Nanobody design against a bacterial DinB family protein

The target was a bacterial protein of the DinB family, possibly a single domain of it. The site examined was a mostly helical surface with an adjoining loop, mixing aliphatic and charged side chains.

Target sequence: MNLYTPKQLADSMRVVRKNTILIAEDIPEAQYDYRPAPDSRSVRETLLHMASMTLFDLHIHEEQKLTSMEGFDLRGFFAGLRTNEKGSLPKAEIVAVLRDEGERWCDWVETLPEARAVEIVARGGAGSGGKNRFEMLINSKEHEMHHRAQLMVIERLLGIVPHPTRNRQRPKESAQGSTT

Starting binder, a 125-residue nanobody: QVQLQESGGGLVQAGGSLRLSCAASGGTVSDYNMGWFRQAPGKEREFVAASRWLAPRTYYADSVRGRFTISRDNAKNTVYLEMNSLKPEDTAVYYCAATELVIFPLDKERYYDFWGQGTQVTVSS

Co-folded model of the target and the binder:
Amino acid sequence: MNLYTPKQLADSMRVVRKNTILIAEDIPEAQYDYRPAPDSRSVRETLLHMASMTLFDLHIHEEQKLTSMEGFDLRGFFAGLRTNEKGSLPKAEIVAVLRDEGERWCDWVETLPEARAVEIVARGGAGSGGKNRFEMLINSKEHEMHHRAQLMVIERLLGIVPHPTRNRQRPKESAQGSTT
Amino acid sequence: QVQLQESGGGLVQAGGSLRLSCAASGGTVSDYNMGWFRQAPGKEREFVAASRWLAPRTYYADSVRGRFTISRDNAKNTVYLEMNSLKPEDTAVYYCAATELVIFPLDKERYYDFWGQGTQVTVSS
Repeated sequence: MNLYTPKQLADSMRVVRKNTILIAEDIPEAQYDYRPAPDSRSVRETLLHMASMTLFDLHIHEEQKLTSMEGFDLRGFFAGLRTNEKGSLPKAEIVAVLRDEGERWCDWVETLPEARAVEIVARGGAGSGGKNRFEMLINSKEHEMHHRAQLMVIERLLGIVPHPTRNRQRPKESAQGSTT
Repeated sequence: QVQLQESGGGLVQAGGSLRLSCAASGGTVSDYNMGWFRQAPGKEREFVAASRWLAPRTYYADSVRGRFTISRDNAKNTVYLEMNSLKPEDTAVYYCAATELVIFPLDKERYYDFWGQGTQVTVSS
């Protein structure tokens, strides 16, 4: 019996993305260009960055089916995505993109065969080591949770109480279906 | 900068089929997200179909889903719109459009930077 399956990872990511979307909805549109520091991403850029990471996973594992990162221009790929992060999509469209791309990623991962999930993707040339696809997908969830935590600090800087804090302050009967 | 030229429009009877082509020059279609839009006389231009190159995805307006298919031929640097089961309400000028943006709502014309001149499709009853 497997301890952690692609279906369980997909279900876990649905919860993660739901919380990302709640944070995006709680931040007013007027604050989407706020930067906590001059050289940091804005709220808008951070949300678009989180949305774009699911594209990397699909590109590597499903479109290209890479077994090695050797010769893949990783810096160029993410530099291109960062250019798109500087677009001026309004809040409602960013939320829609987060929802749509998150659902696609989760539906795809849920149906990923275990044989594909355990395949090693080499880091570079022969002998360079690597990770299986499943571990690479876990890293993508971890990356979103990392940026989500940054957004919650930004919420407090903007005078917004993050929803996990508000949920803990609610009466007991209103806590059904919540995860922490 | 990419330039787009549509072709394949014409007159067709209801229930018939057409294939529109969008030939690109000055750029490679595999580097762009591509869309088809249409404009009937006296109406606003509306979304028809889109094709995203990265983590490929196609999207269709509800009015054409199941009847129209967008596809790419990278060797010919061309995007196609296969239109089947055509109806008189499909009569419009059809435009091919392109953008370098990767993350955006595919059905929103404001995100497409490059446009062809259009090709007329007329569906007679």

Residues are numbered sequentially along each chain, not by an antibody scheme. All structures and effects came from comparing computed models of the complex, and none was measured. Each variant was built on the best design so far and judged against it.

1. P56M replaced a proline in CDR2 of the starting nanobody, which had no reliably modelled position on the target and so no assignable contacts. The mutation was computed to be unfavorable. The variant could not be placed reliably either, leaving no structural explanation.

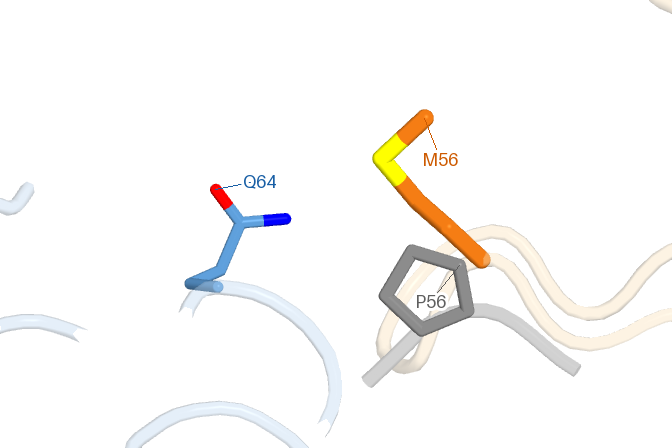
P56M near target Q64, with the old side chain in gray, the new one in orange and target residues in blue. Throughout, dashed lines are the polar contacts of just the one model drawn; the text goes by what most predictions agree on, which may be fewer bonds.

2. R52Y in CDR2, with L101F and Y111W in CDR3, put new aromatic side chains at three positions without known partners. This variant came out behind in the prediction. Its placement remained uncertain, and the three effects could not be separated.

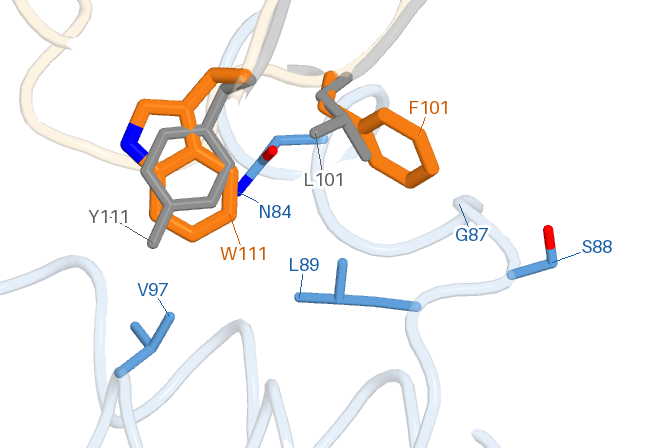
Y111W and L101F with target N84, G87, S88, L89 and V97.

3. W53K in CDR2 was combined with V102L and I103L in CDR3, again at positions with no established contacts. Predicted affinity increased, and all three mutations were carried forward. The nanobody now had a defined position: its L103 lay against target A51, S52, L55, V97 and E101, its L102 met target L55 and L81, and K53 only grazed target E63. The leucines plausibly supplied a hydrophobic anchor, though this variant could not apportion the credit.

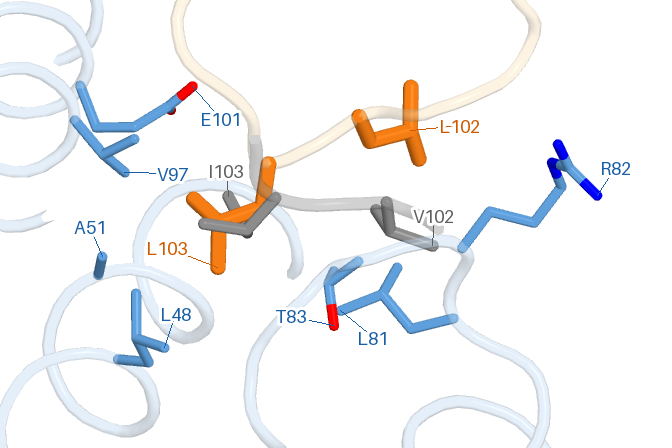
I103L and V102L with target L48, A51, L81, V97 and E101.

4. Y59F removed the hydroxyl from a CDR2 tyrosine that leaned on target D100 and hydrogen-bonded to it. The change was computed to be unfavorable. F59 held no steady contact and the nanobody shifted, losing the salt bridge from its R52 to D100, while its L54 left target E63 for L55 and F77. The hydroxyl probably helped hold CDR2 in register.

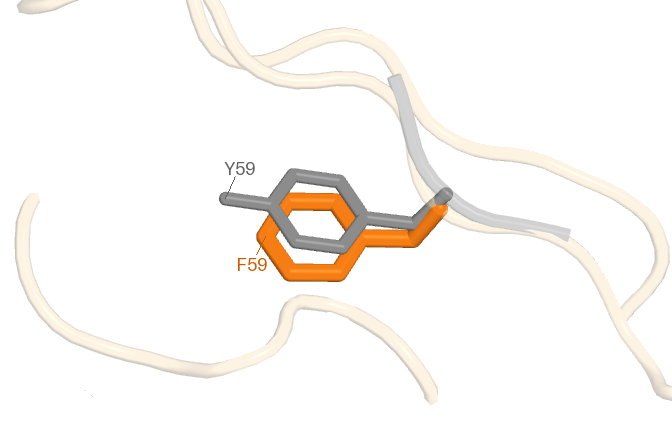
Y59F, with no target residue close enough to be drawn.

5. R52E reversed the charge of a CDR2 arginine that formed salt bridges with target D100 and E101 but also lay against the like-charged target R104. Predicted affinity was essentially unchanged, and the arginine stayed. E52 paired with R104 while sitting close to E101, apparently trading one mix of attraction and repulsion for another. Elsewhere, binder R57 lost its salt bridge to target D107 and Y59 its hydrogen bond, while L54 and A55 found new hydrophobic contacts.

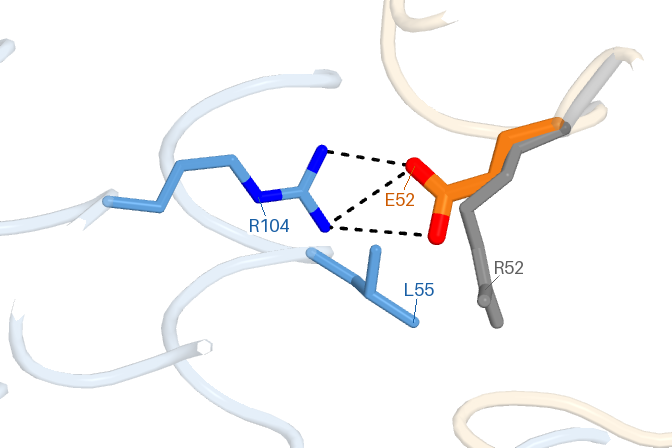
R52E with target L55 and R104.

6. R52T, A55S and R110N were made together. Besides the salt bridges of R52, they affected the light contact of binder A55 with target L58 and R104, and a salt bridge from CDR3's R110 to target E93. The variant came out far behind in the prediction, with no dependable binding position. Losing charge pairs in both loops at once was a plausible cause.

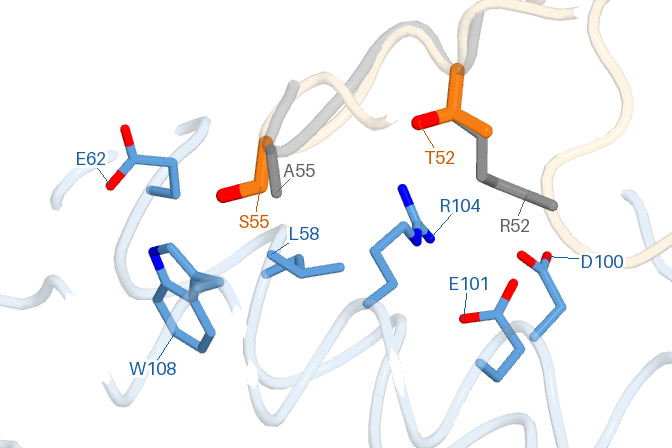
R52T and A55S with target L58, D100, E101 and R104.

7. Y111H changed a CDR3 tyrosine that rested on target E93 and hydrogen-bonded to it. This was computed to be favorable, and H111 joined the best design so far. Histidine kept both interactions, and binder L54 gained contact with target L55. The smaller polar ring may have suited the glutamate better, although the nearly identical contacts did little to explain the gain.

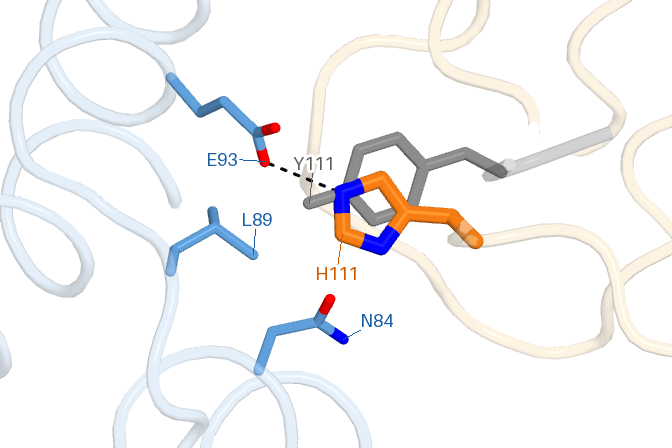
Y111H with target N84, L89 and E93.

8. L102V restored the starting valine where the binder's leucine touched target L81 and made a backbone hydrogen bond to N84. Predicted affinity decreased sharply. Valine retained both interactions, so the contacts did not account for the loss; its shorter, beta-branched side chain may have fitted less snugly or strained the loop. The single reversion did show that leucine mattered here.

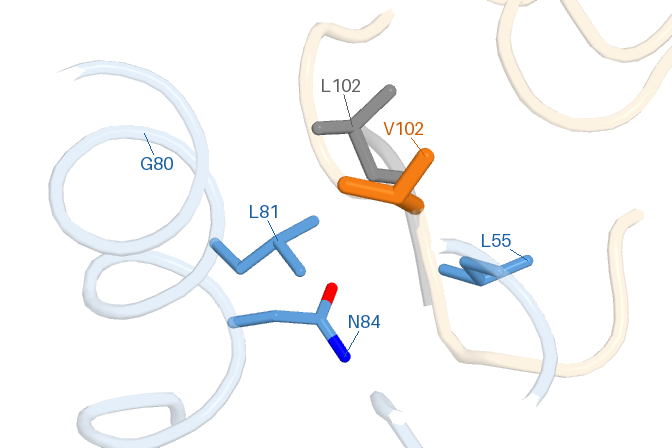
L102V with target L55, G80, L81 and N84.

9. L101G, L103I and H111Y altered three CDR3 residues. L101 had brushed target N84, H111 had bonded to E93, and L103 had contacted A51, S52, L55, V97 and E101, with a backbone hydrogen bond to N84. The combination was computed to be strongly unfavorable. I103 kept only A51, S52 and V97, G101 skimmed target G80, and Y111 held E93 while adding K86 and L89. Poorer filling at 103 was one likely factor, but the glycine and the reversal of a favorable mutation at 111 could also have contributed.

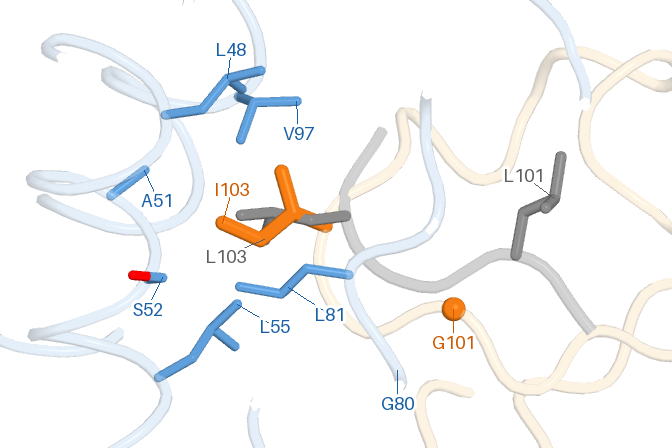
L103I and L101G with target A51, S52, L55, G80, L81 and V97.

10. L54E and P56D introduced two acids into CDR2, alongside F104H in CDR3. L54 had lain against target L55, H59 and F77; P56 had touched E63 and hydrogen-bonded through its backbone to target R104; binder F104 had only grazed L89 and V97. The variant fell far behind in the prediction and could not be docked with confidence. One carboxylate on a hydrophobic patch and another beside a glutamate would both be costly, though neither was tested alone.

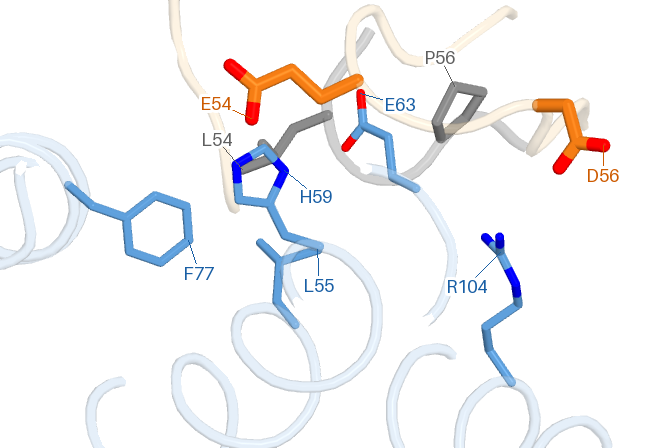
L54E and P56D with target L55, H59, E63, F77 and R104.

11. R110M replaced the binder arginine that touched target P90 and paired with E93. The predicted affinity dropped steeply, and the model no longer settled on a binding position. Methionine is long and flexible but uncharged, which pointed to the salt bridge as the important feature, consistent with the earlier variant carrying R110N.

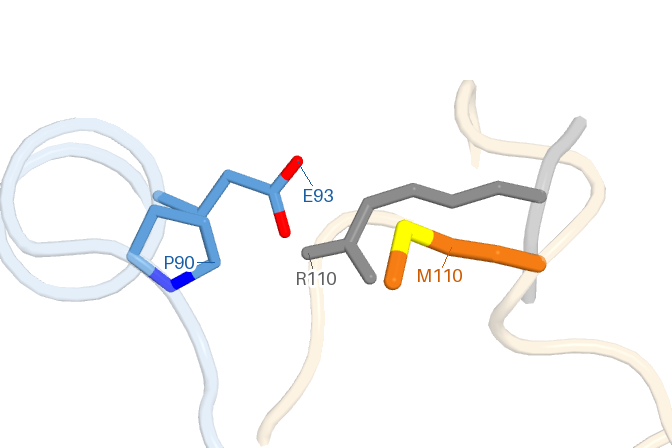
R110M with target P90 and E93.

12. K108D reversed the charge of a CDR3 lysine that made only marginal contact with target E93. It was computed to be highly unfavorable, leaving the nanobody's placement uncertain. An aspartate near E93 would be repelled, so the lysine's charge probably mattered more than its slight contact suggested.

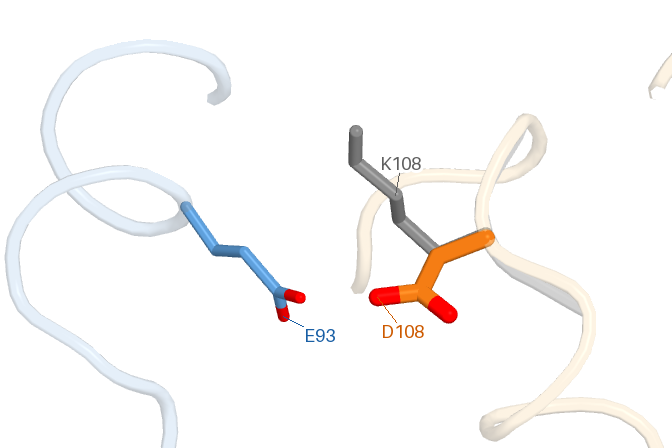
K108D with target E93.

13. P56W put a large ring in place of the CDR2 proline that touched target E63 and made a backbone hydrogen bond to R104. The variant came out behind in the prediction. Tryptophan reached target L58 and E62 instead, while binder R57 lost a salt bridge to D100 and L102 lost contact with L81. Since methionine had also been unfavorable here, the compact, rigid proline may have helped shape the loop.

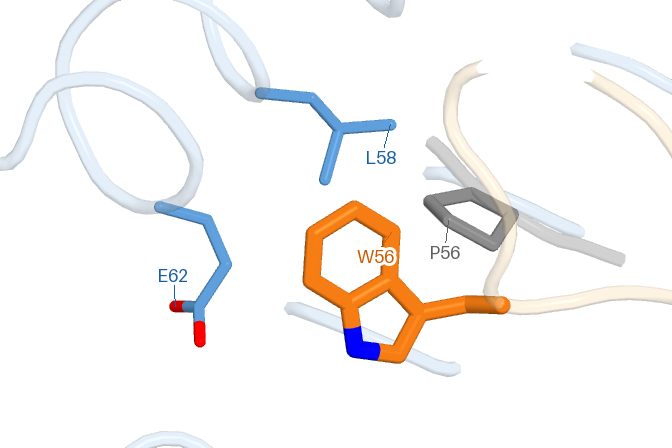
P56W with target L58 and E62.

14. R52Y, P56Y and R110Y placed tyrosines at three binder positions whose partners had included target E101, E63 and E93, respectively. Predicted affinity decreased greatly, and no reliable complex emerged. Substitutions at 56 and 110 had each been unfavorable alone, so the result said little about tyrosine at 52.

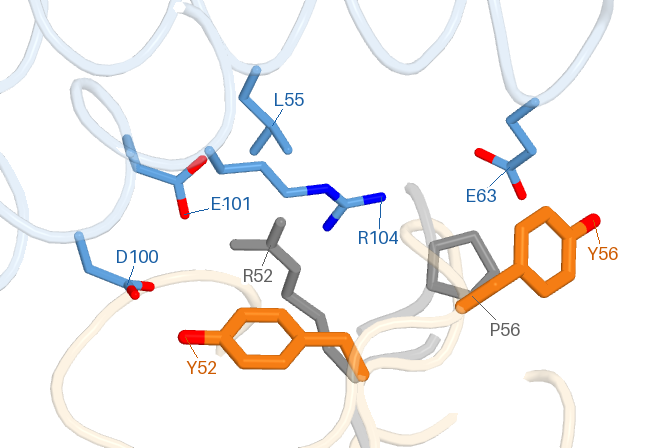
R52Y and P56Y with target L55, E63, D100, E101 and R104.

15. F104V shrank the CDR3 phenylalanine that made glancing contact with target L89 and V97. This variant came out ahead in the prediction and became the best design so far. Valine sat firmly against L89, suggesting that a compact hydrophobic group fitted better than a ring. Binder L101 gained contact with target R82 and K53 a backbone hydrogen bond to target R104; binder L54 moved from target L55 to L58, and L102 left L81.

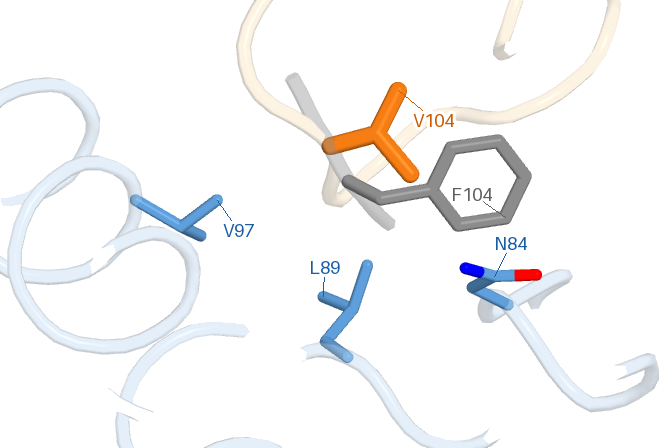
F104V with target N84, L89 and V97.

16. L101I exchanged the binder leucine lying against target R82 for its isomer. The mutation was computed to be about neutral and was not kept. Isoleucine only brushed target R82, T83 and N84, but binder E100 now touched R82, and L102 formed a backbone-to-backbone hydrogen bond with it. These gains may have offset the looser side-chain contact.

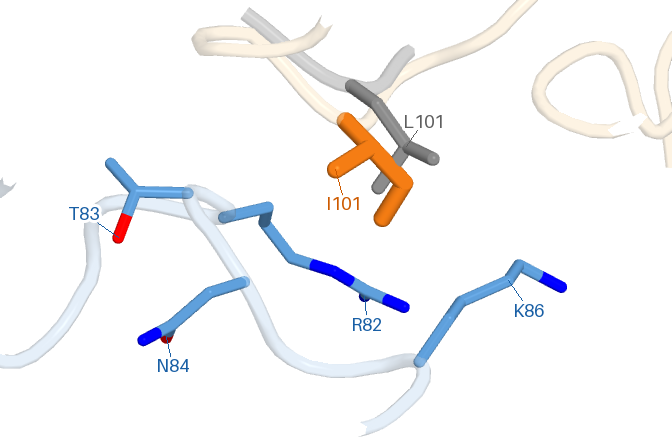
L101I with target R82, T83, N84 and K86.

17. L54A truncated the CDR2 leucine that contacted target L58 and E63 and made a backbone hydrogen bond to R104. Predicted affinity fell substantially. Alanine made only faint contact with target E101 and R104, and the nanobody shifted, losing contacts made by its K53, A55 and L101, although L103 gained target L81. The leucine's hydrophobic bulk apparently braced CDR2, in keeping with the earlier variant containing L54E.

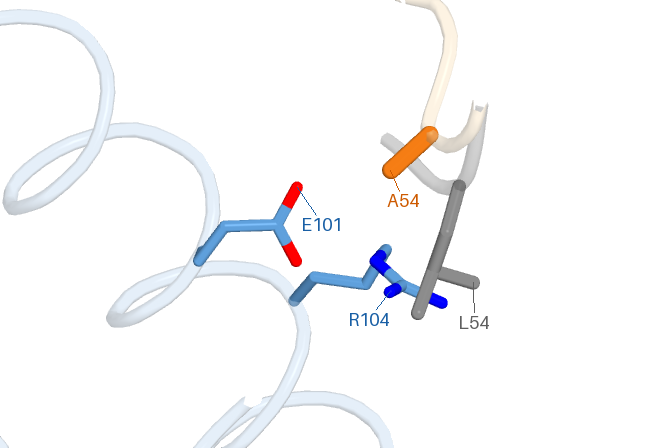
L54A with target E101 and R104.

18. R57I, L102S and L103K changed both loops. Binder R57 had formed salt bridges with target E103 and D107, L102 had touched L55, and L103 had nestled among A51, S52, L55, T83, V97 and E101. The set was computed to be very unfavorable, and the complex became ill-defined. Removing the salt bridges and making both leucines polar could each have contributed.

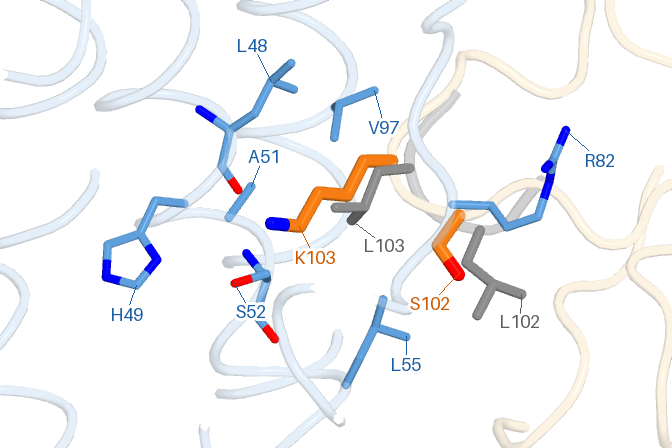
L103K and L102S with target L48, A51, S52, L55, R82 and V97.

The best design overall was variant 15, carrying W53K, V102L, I103L, F104V and Y111H. It came out far ahead of the start in the prediction, with a confidently modelled interface.

Final sequence: QVQLQESGGGLVQAGGSLRLSCAASGGTVSDYNMGWFRQAPGKEREFVAASRKLAPRTYYADSVRGRFTISRDNAKNTVYLEMNSLKPEDTAVYYCAATELLLVPLDKERHYDFWGQGTQVTVSS

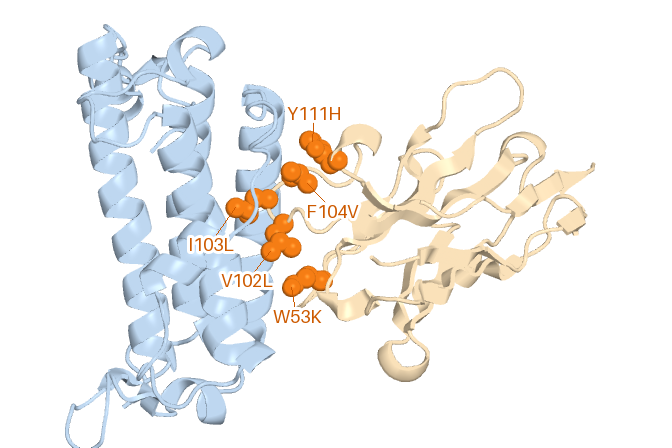
The final complex, with the target in pale blue, the binder in pale orange and side chains that differ from the start as orange spheres.

Against this target, the predictions favored an aliphatic CDR3 core flanked by polar contacts. Binder L103 filled the patch around target A51, S52, L55 and V97, though its contribution was never isolated. Leucine was strongly preferred to valine at 102, valine was preferred to phenylalanine at 104 against target L89, and 101 accepted leucine or isoleucine. Near target E93, the models favored positive side chains at binder positions 108 and 110 and histidine at 111.

In CDR2, they favored a hydrophobic leucine at 54 against target L58, proline at 56, and a tyrosine at 59 with its hydroxyl available to target D100. Binder R57 paired with target E103 and D107 but was not tested alone, while position 52 tolerated either charge. The changes to avoid, by these predictions, were shortening L54 or L102, putting larger side chains at 56, and removing or reversing the positive charges near target E93.